# Antibody contacts on a Burkholderia acyl carrier protein

A helical glutamate is the most distinctive residue of this site on the acyl carrier protein from Burkholderia, with both chains of the starting antibody Fv converging on it. Nothing here rests on binding measurements: every structure and outcome is a computed prediction.

Target sequence: MTHTIDITETIHNTCRSVLGIPDLQSDEDFFERGVSSLTIVELQIQIEQLVQRQVPTSKLMAAPTVQGWSQVYREAAAS

Starting Fv: VH: QVQLVQSGAEVKKPGASVKVSCKASGYDYFDFYIHWVRQAPGQGLEWIGKIFSLPGRTHFNQKFEDRATLTVDRSTSTVYMELSSLRSEDTAVYYCAKIENNAFHYWGQGTTVTVSS VL: DIQMTQSPSSLSASVGDRVTITCRTSGNPEAFLAWYQQKPGKAPKLLIYNTDKLADAVPSRFSGSGSGTDYTLTISSLQPEDFATYYCQHYKSGLITFGGGTKVEIK

Numbering runs sequentially along each chain. Binder residues are marked heavy or light, and unmarked residues belong to the target. The glutamate is E32, flanked by F31 and R33. Nearby, a loop presents Q25, D27, E28 and D29, while S37, L38, M61 and A62 lie on the heavy-chain side of the site. Each round makes its substitutions on the baseline, the best design up to that point.

## The surroundings of E32

Round 1. Should the binder carry light Y91N, its predicted affinity rises. The CDR-L3 tyrosine packs against E32 and hydrogen bonds to it, whereas the asparagine makes no lasting contact. Elsewhere, heavy R57 gains a salt bridge to D29, light F32 trades Q25 for R33, and light S93 bonds to the D27 backbone. Heavy I99 loosens from E32, and heavy N102 loses its bond to E28. The smaller side chain may let the surrounding loops settle more favorably. This variant becomes the baseline.

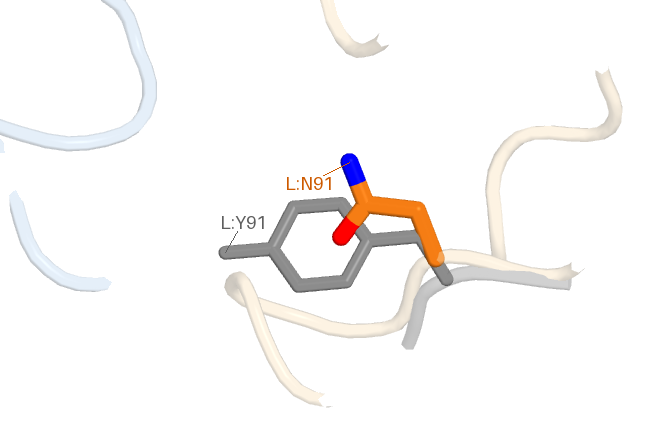
Light Y91N, with the old binder overlaid on the new pose, the old side chain gray and the new one orange; target residues, blue in these close-ups, are too distant to appear. The close-ups each come from a single predicted structure, whose polar contacts are dashed; the discussion ignores those that don't recur across predictions.

Round 2. With heavy Y29F and heavy K50F together, the modelled interface is likely far worse than the baseline's. Heavy Y29 in CDR-H1 rests on L38, and heavy K50 in CDR-H2 forms a salt bridge with E32. The variant cannot be placed reliably on the target. Removing a positive partner from the glutamate is a plausible cause, but the two substitutions are not separated, and neither is kept.

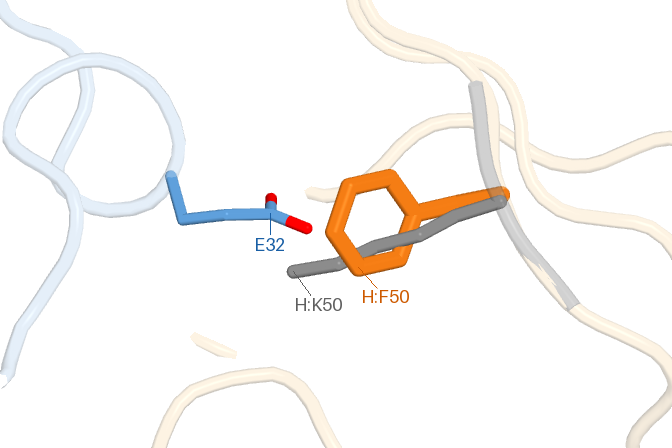
Heavy K50F beside E32, with the variant overlaid on the earlier design's pose.

Round 3. Versus the baseline, heavy I99V is predicted to bind far worse. This CDR-H3 isoleucine only grazes E32, yet shortening it by one carbon leaves no trustworthy pose. So faint a contact does not explain the result, though the isoleucine may support the loop's shape. It stays.

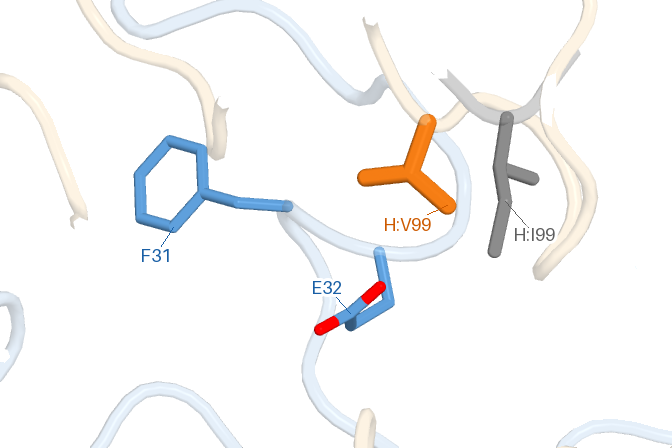
Heavy I99V near F31 and E32.

## The edges at A62 and the acidic loop

Round 4. The mutant with heavy P55I and light K92R looks like an improvement in the predictions. In CDR-H2, the proline has no stable contact, while isoleucine reaches A62, a natural nonpolar match. In CDR-L3, arginine retains the lysine's salt bridge to D27 and also lies against Q25, as its broad, flat tip allows. Either substitution or both could be responsible, and both enter the baseline.

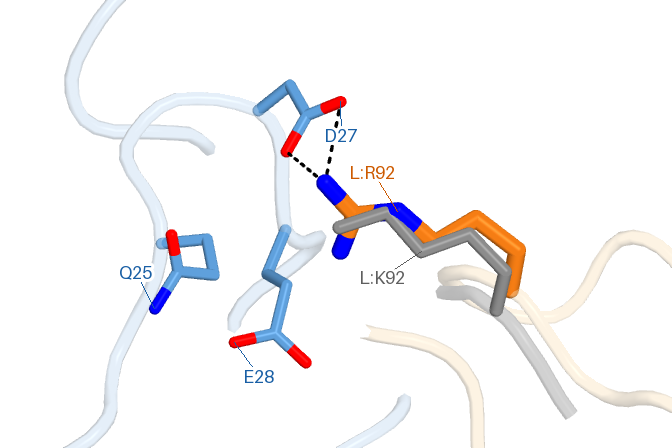
Light K92R with Q25, D27 and E28.

Round 5. When you put light G94N into the binder, computed affinity falls. The CDR-L3 glycine brushes E32, and the asparagine merely brushes D29. Heavy R57 gains packing on A62, but light E30 leaves Q25, light F32 leaves R33, and light S93 loses its bond to the D27 backbone. The loop may need glycine's flexibility or small size, and the baseline keeps it.

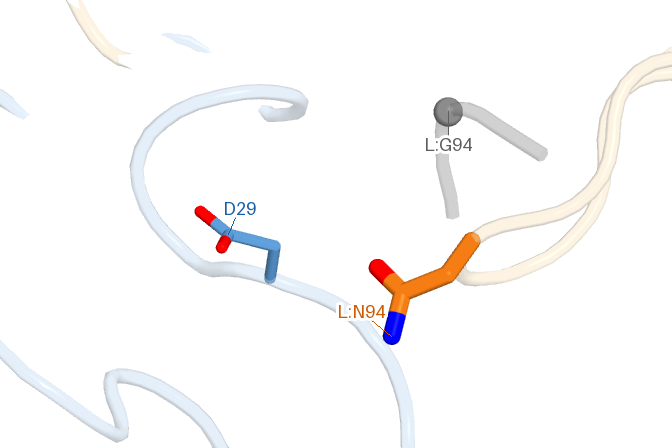
Light G94N near D29, with the old binder overlaid on the new pose.

Round 6. Should the binder carry heavy I55G and light F32I, its expected affinity drops sharply. Heavy I55 packs on A62, and light F32 in CDR-L1 packs on R33; neither replacement holds a contact. Glycine has no side chain to offer, and isoleucine lacks the flat ring that suits an arginine. Their shares of the loss are unknown, and both are discarded.

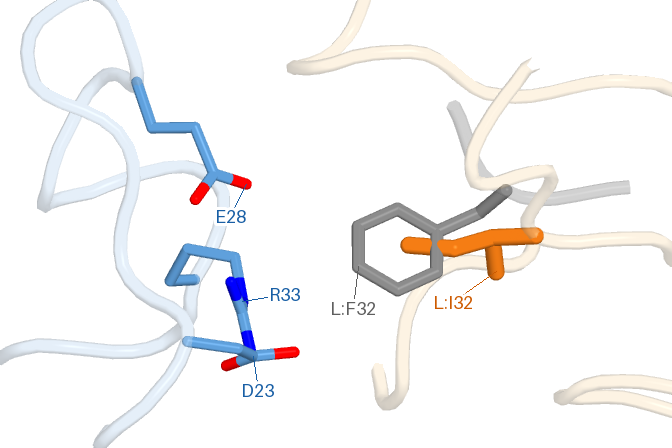
Light F32I with D23, E28 and R33.

Round 7. The modelled interface for light E30Y is likely better than the baseline's. Both side chains pack on Q25 from CDR-L1, but tyrosine offers a broad ring and removes a negative charge near an acidic loop, which may account for the gain. Heavy L54 also picks up M61, while light S93 gives up its bond to the D27 backbone. The tyrosine is carried forward.

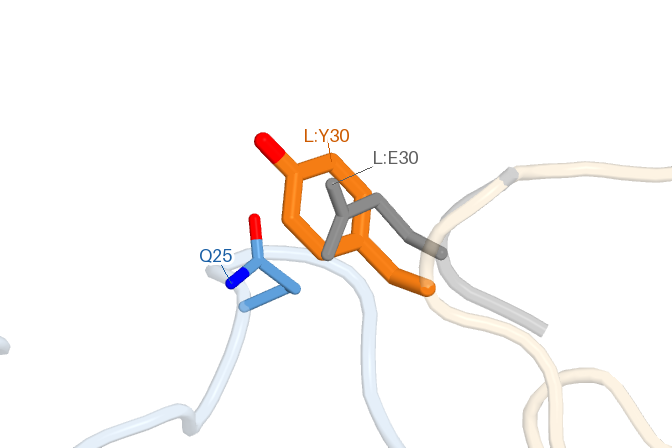
Light E30Y against Q25.

Round 8. Versus this new baseline, light G94N is predicted to bind far worse. Again, a glancing contact with E32 becomes a glancing contact with D29. Heavy I99 gains packing on E32 and light F32 on E28, but heavy L54 leaves M61, light S93 leaves E28, and heavy N102 loses a hydrogen bond to R33. In both backgrounds, asparagine appears to disturb contacts beyond its own position, and glycine remains.

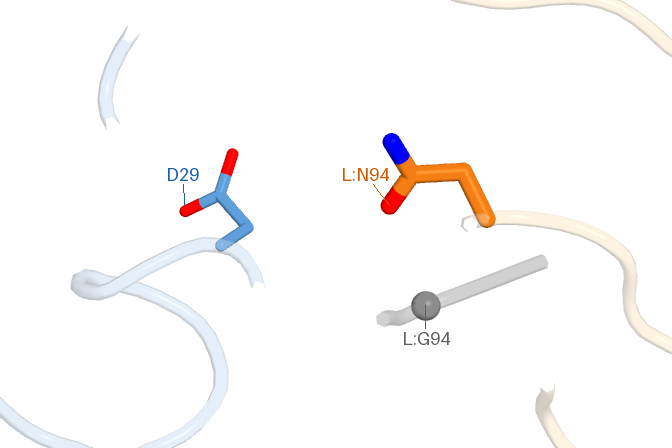
Light G94N and D29, with the old binder superposed on the new pose.

## CDR-H3 and the light-chain loops

Round 9. Heavy I99V, tried on the current baseline, looks like a large step backward in the predictions. This time there is a pose, with valine packing on E32 where isoleucine hardly reaches it. However, light R92 comes off Q25 and light S93 comes off E28. Together with round 3, this suggests that isoleucine matters for positioning its neighbors more than for touching the target. It is retained.

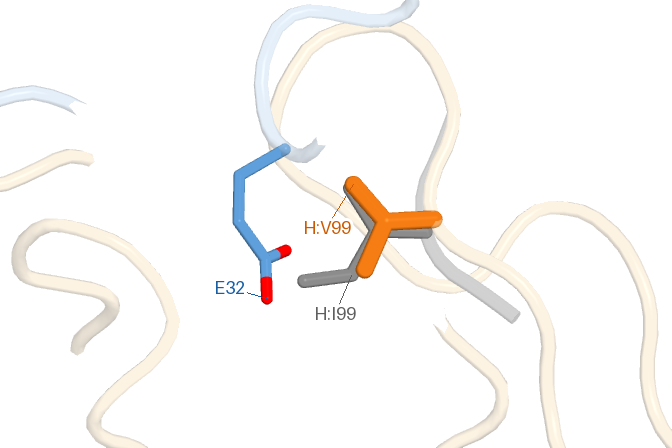
Heavy I99V beside E32.

Round 10. When you put light S93R into the binder, predicted affinity falls steeply. The CDR-L3 serine packs on E28 and hydrogen bonds to the D29 backbone. Arginine packs on D27 and E28 and forms a salt bridge to D27, but the backbone bond disappears, and light R92 loses both its own D27 bridge and its Q25 packing. The adjacent arginines seem to compete for the same aspartate, so serine stays.

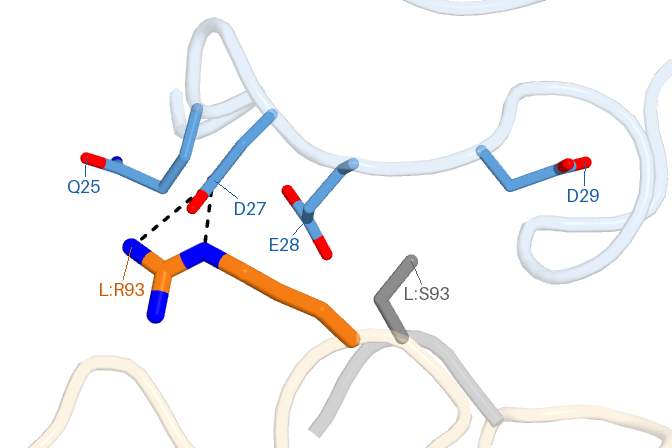
Light S93R facing Q25, D27, E28 and D29.

Round 11. Should the binder carry light Y30R, its computed affinity declines. Arginine packs on Q25 as tyrosine does, but light R92 loses its hold on that glutamine. Since tyrosine is favored over both glutamate and arginine, the position seems to prefer a neutral ring to either charge. The baseline is unchanged.

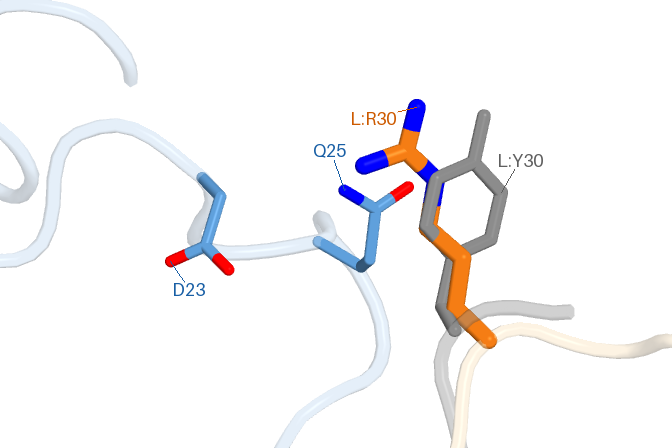
Light Y30R with D23 and Q25.

Round 12. For light F32L, the modelled interface is likely far worse than the baseline's. Phenylalanine packs on R33, whereas leucine only skims E28 and R33. Light S93 regains its bond to the D27 backbone, but heavy L54 slips off M61 and light R92 off Q25. As with isoleucine in round 6, a branched aliphatic side chain seems a poor stand-in for the ring, which is kept.

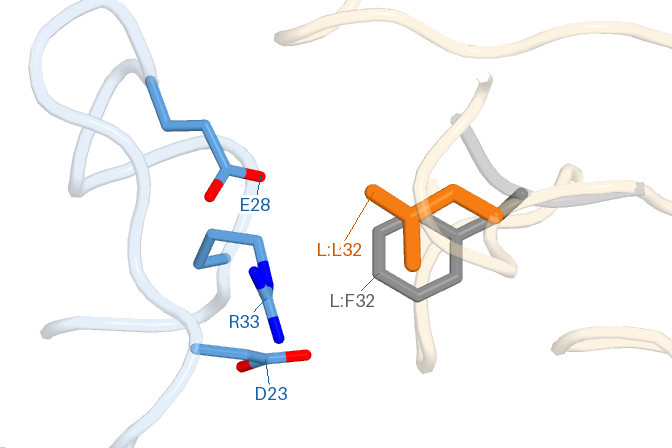
Light F32L among D23, E28 and R33.

## The heavy chain across F31 to R33

Round 13. Versus the baseline, heavy F52Y is expected to bind far worse. The CDR-H2 phenylalanine packs against F31, and the tyrosine variant yields no dependable pose. The only addition is a hydroxyl, which may lack room or a bonding partner in this nonpolar contact. Phenylalanine stays.

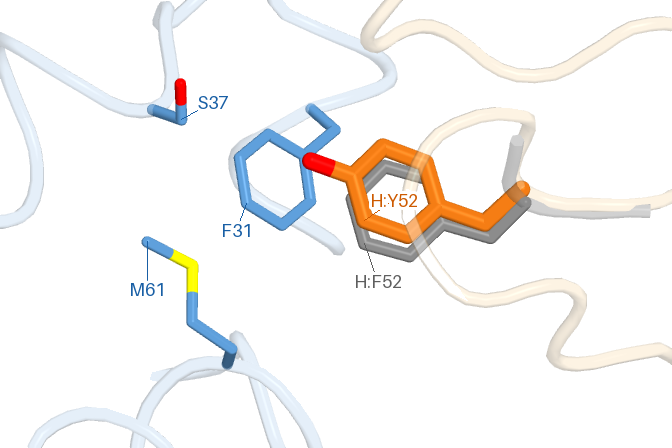
Heavy F52Y with F31, S37 and M61.

Round 14. The heavy Y33M mutant looks like a major setback in the predictions. This CDR-H1 tyrosine hydrogen bonds to D29 and packs across D29, F31 and E32. With methionine, no convincing pose emerges, probably because a flexible chain replaces neither the rigid ring nor its hydroxyl. The substitution is dropped.

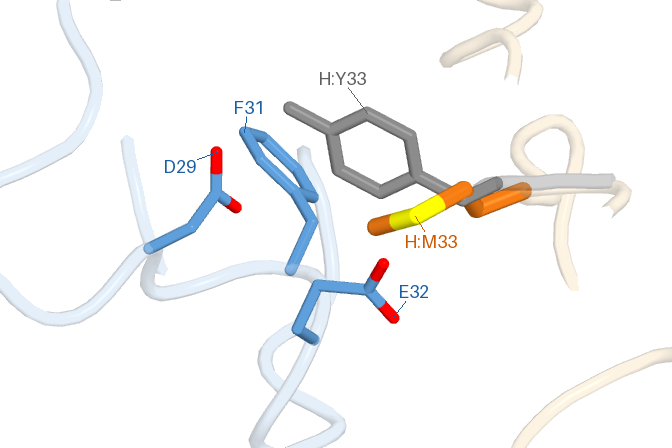
Heavy Y33M near D29, F31 and E32, with the variant overlaid on the earlier design's pose.

Round 15. When you put heavy N102S into the binder, predicted affinity falls a long way. The CDR-H3 asparagine hydrogen bonds to R33, which serine scarcely reaches, presumably because it is shorter. Heavy R57 gains packing on A62 and light S93 a bond to the D27 backbone, while light R92 loses Q25. Asparagine is retained.

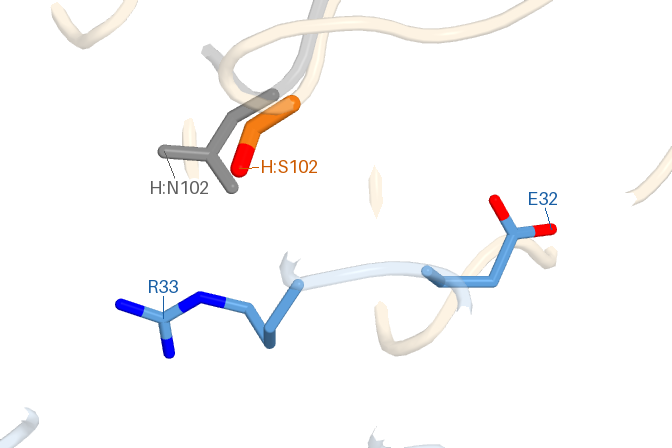
Heavy N102S beside E32 and R33.

## The whole interface

The best design is the round 7 baseline, carrying heavy P55I with light E30Y, light Y91N and light K92R. It is predicted to bind far better than the start, and its modelled interface is moderately confident.

Final Fv: VH: QVQLVQSGAEVKKPGASVKVSCKASGYDYFDFYIHWVRQAPGQGLEWIGKIFSLIGRTHFNQKFEDRATLTVDRSTSTVYMELSSLRSEDTAVYYCAKIENNAFHYWGQGTTVTVSS VL: DIQMTQSPSSLSASVGDRVTITCRTSGNPYAFLAWYQQKPGKAPKLLIYNTDKLADAVPSRFSGSGSGTDYTLTISSLQPEDFATYYCQHNRSGLITFGGGTKVEIK

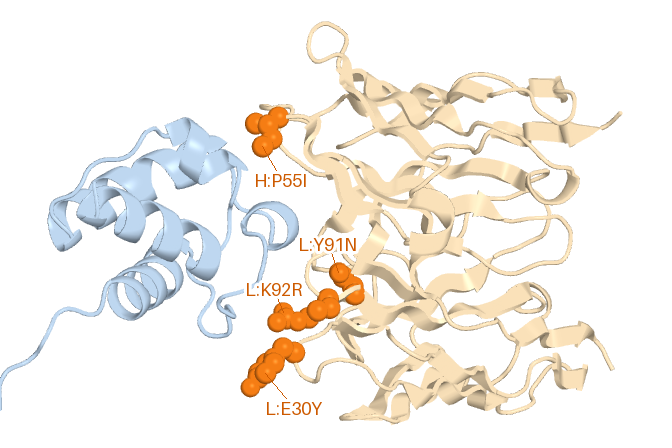
The final complex, with the target pale blue, the binder pale orange and the side chains that differ from the start as orange spheres.

At the center, the predictions favor a binder that meets E32 with a positive charge and a hydrogen-bonding partner, here heavy K50 and heavy H35, although neither is tested alone. Around it they favor specific rings: tyrosine at heavy 33 over D29 to E32, phenylalanine at heavy 52 against F31, and phenylalanine at light 32 against R33, which also bonds to heavy N102. Heavy L54 and heavy I55 provide nonpolar cover for M61 and A62, while heavy Y29 packs on L38 and heavy D31 bonds to S37.

Along the acidic loop, the preferred design pairs light R92 with D27 and E28, heavy R57 with D29, and a neutral ring at light 30 with Q25. The predictions favor asparagine over tyrosine at light 91, serine at light 93 and glycine at light 94. They weigh against further arginines at light 30 or light 93, aliphatic replacements at heavy 33 or light 32, a hydroxyl on heavy F52, and shortening heavy I99 or heavy N102.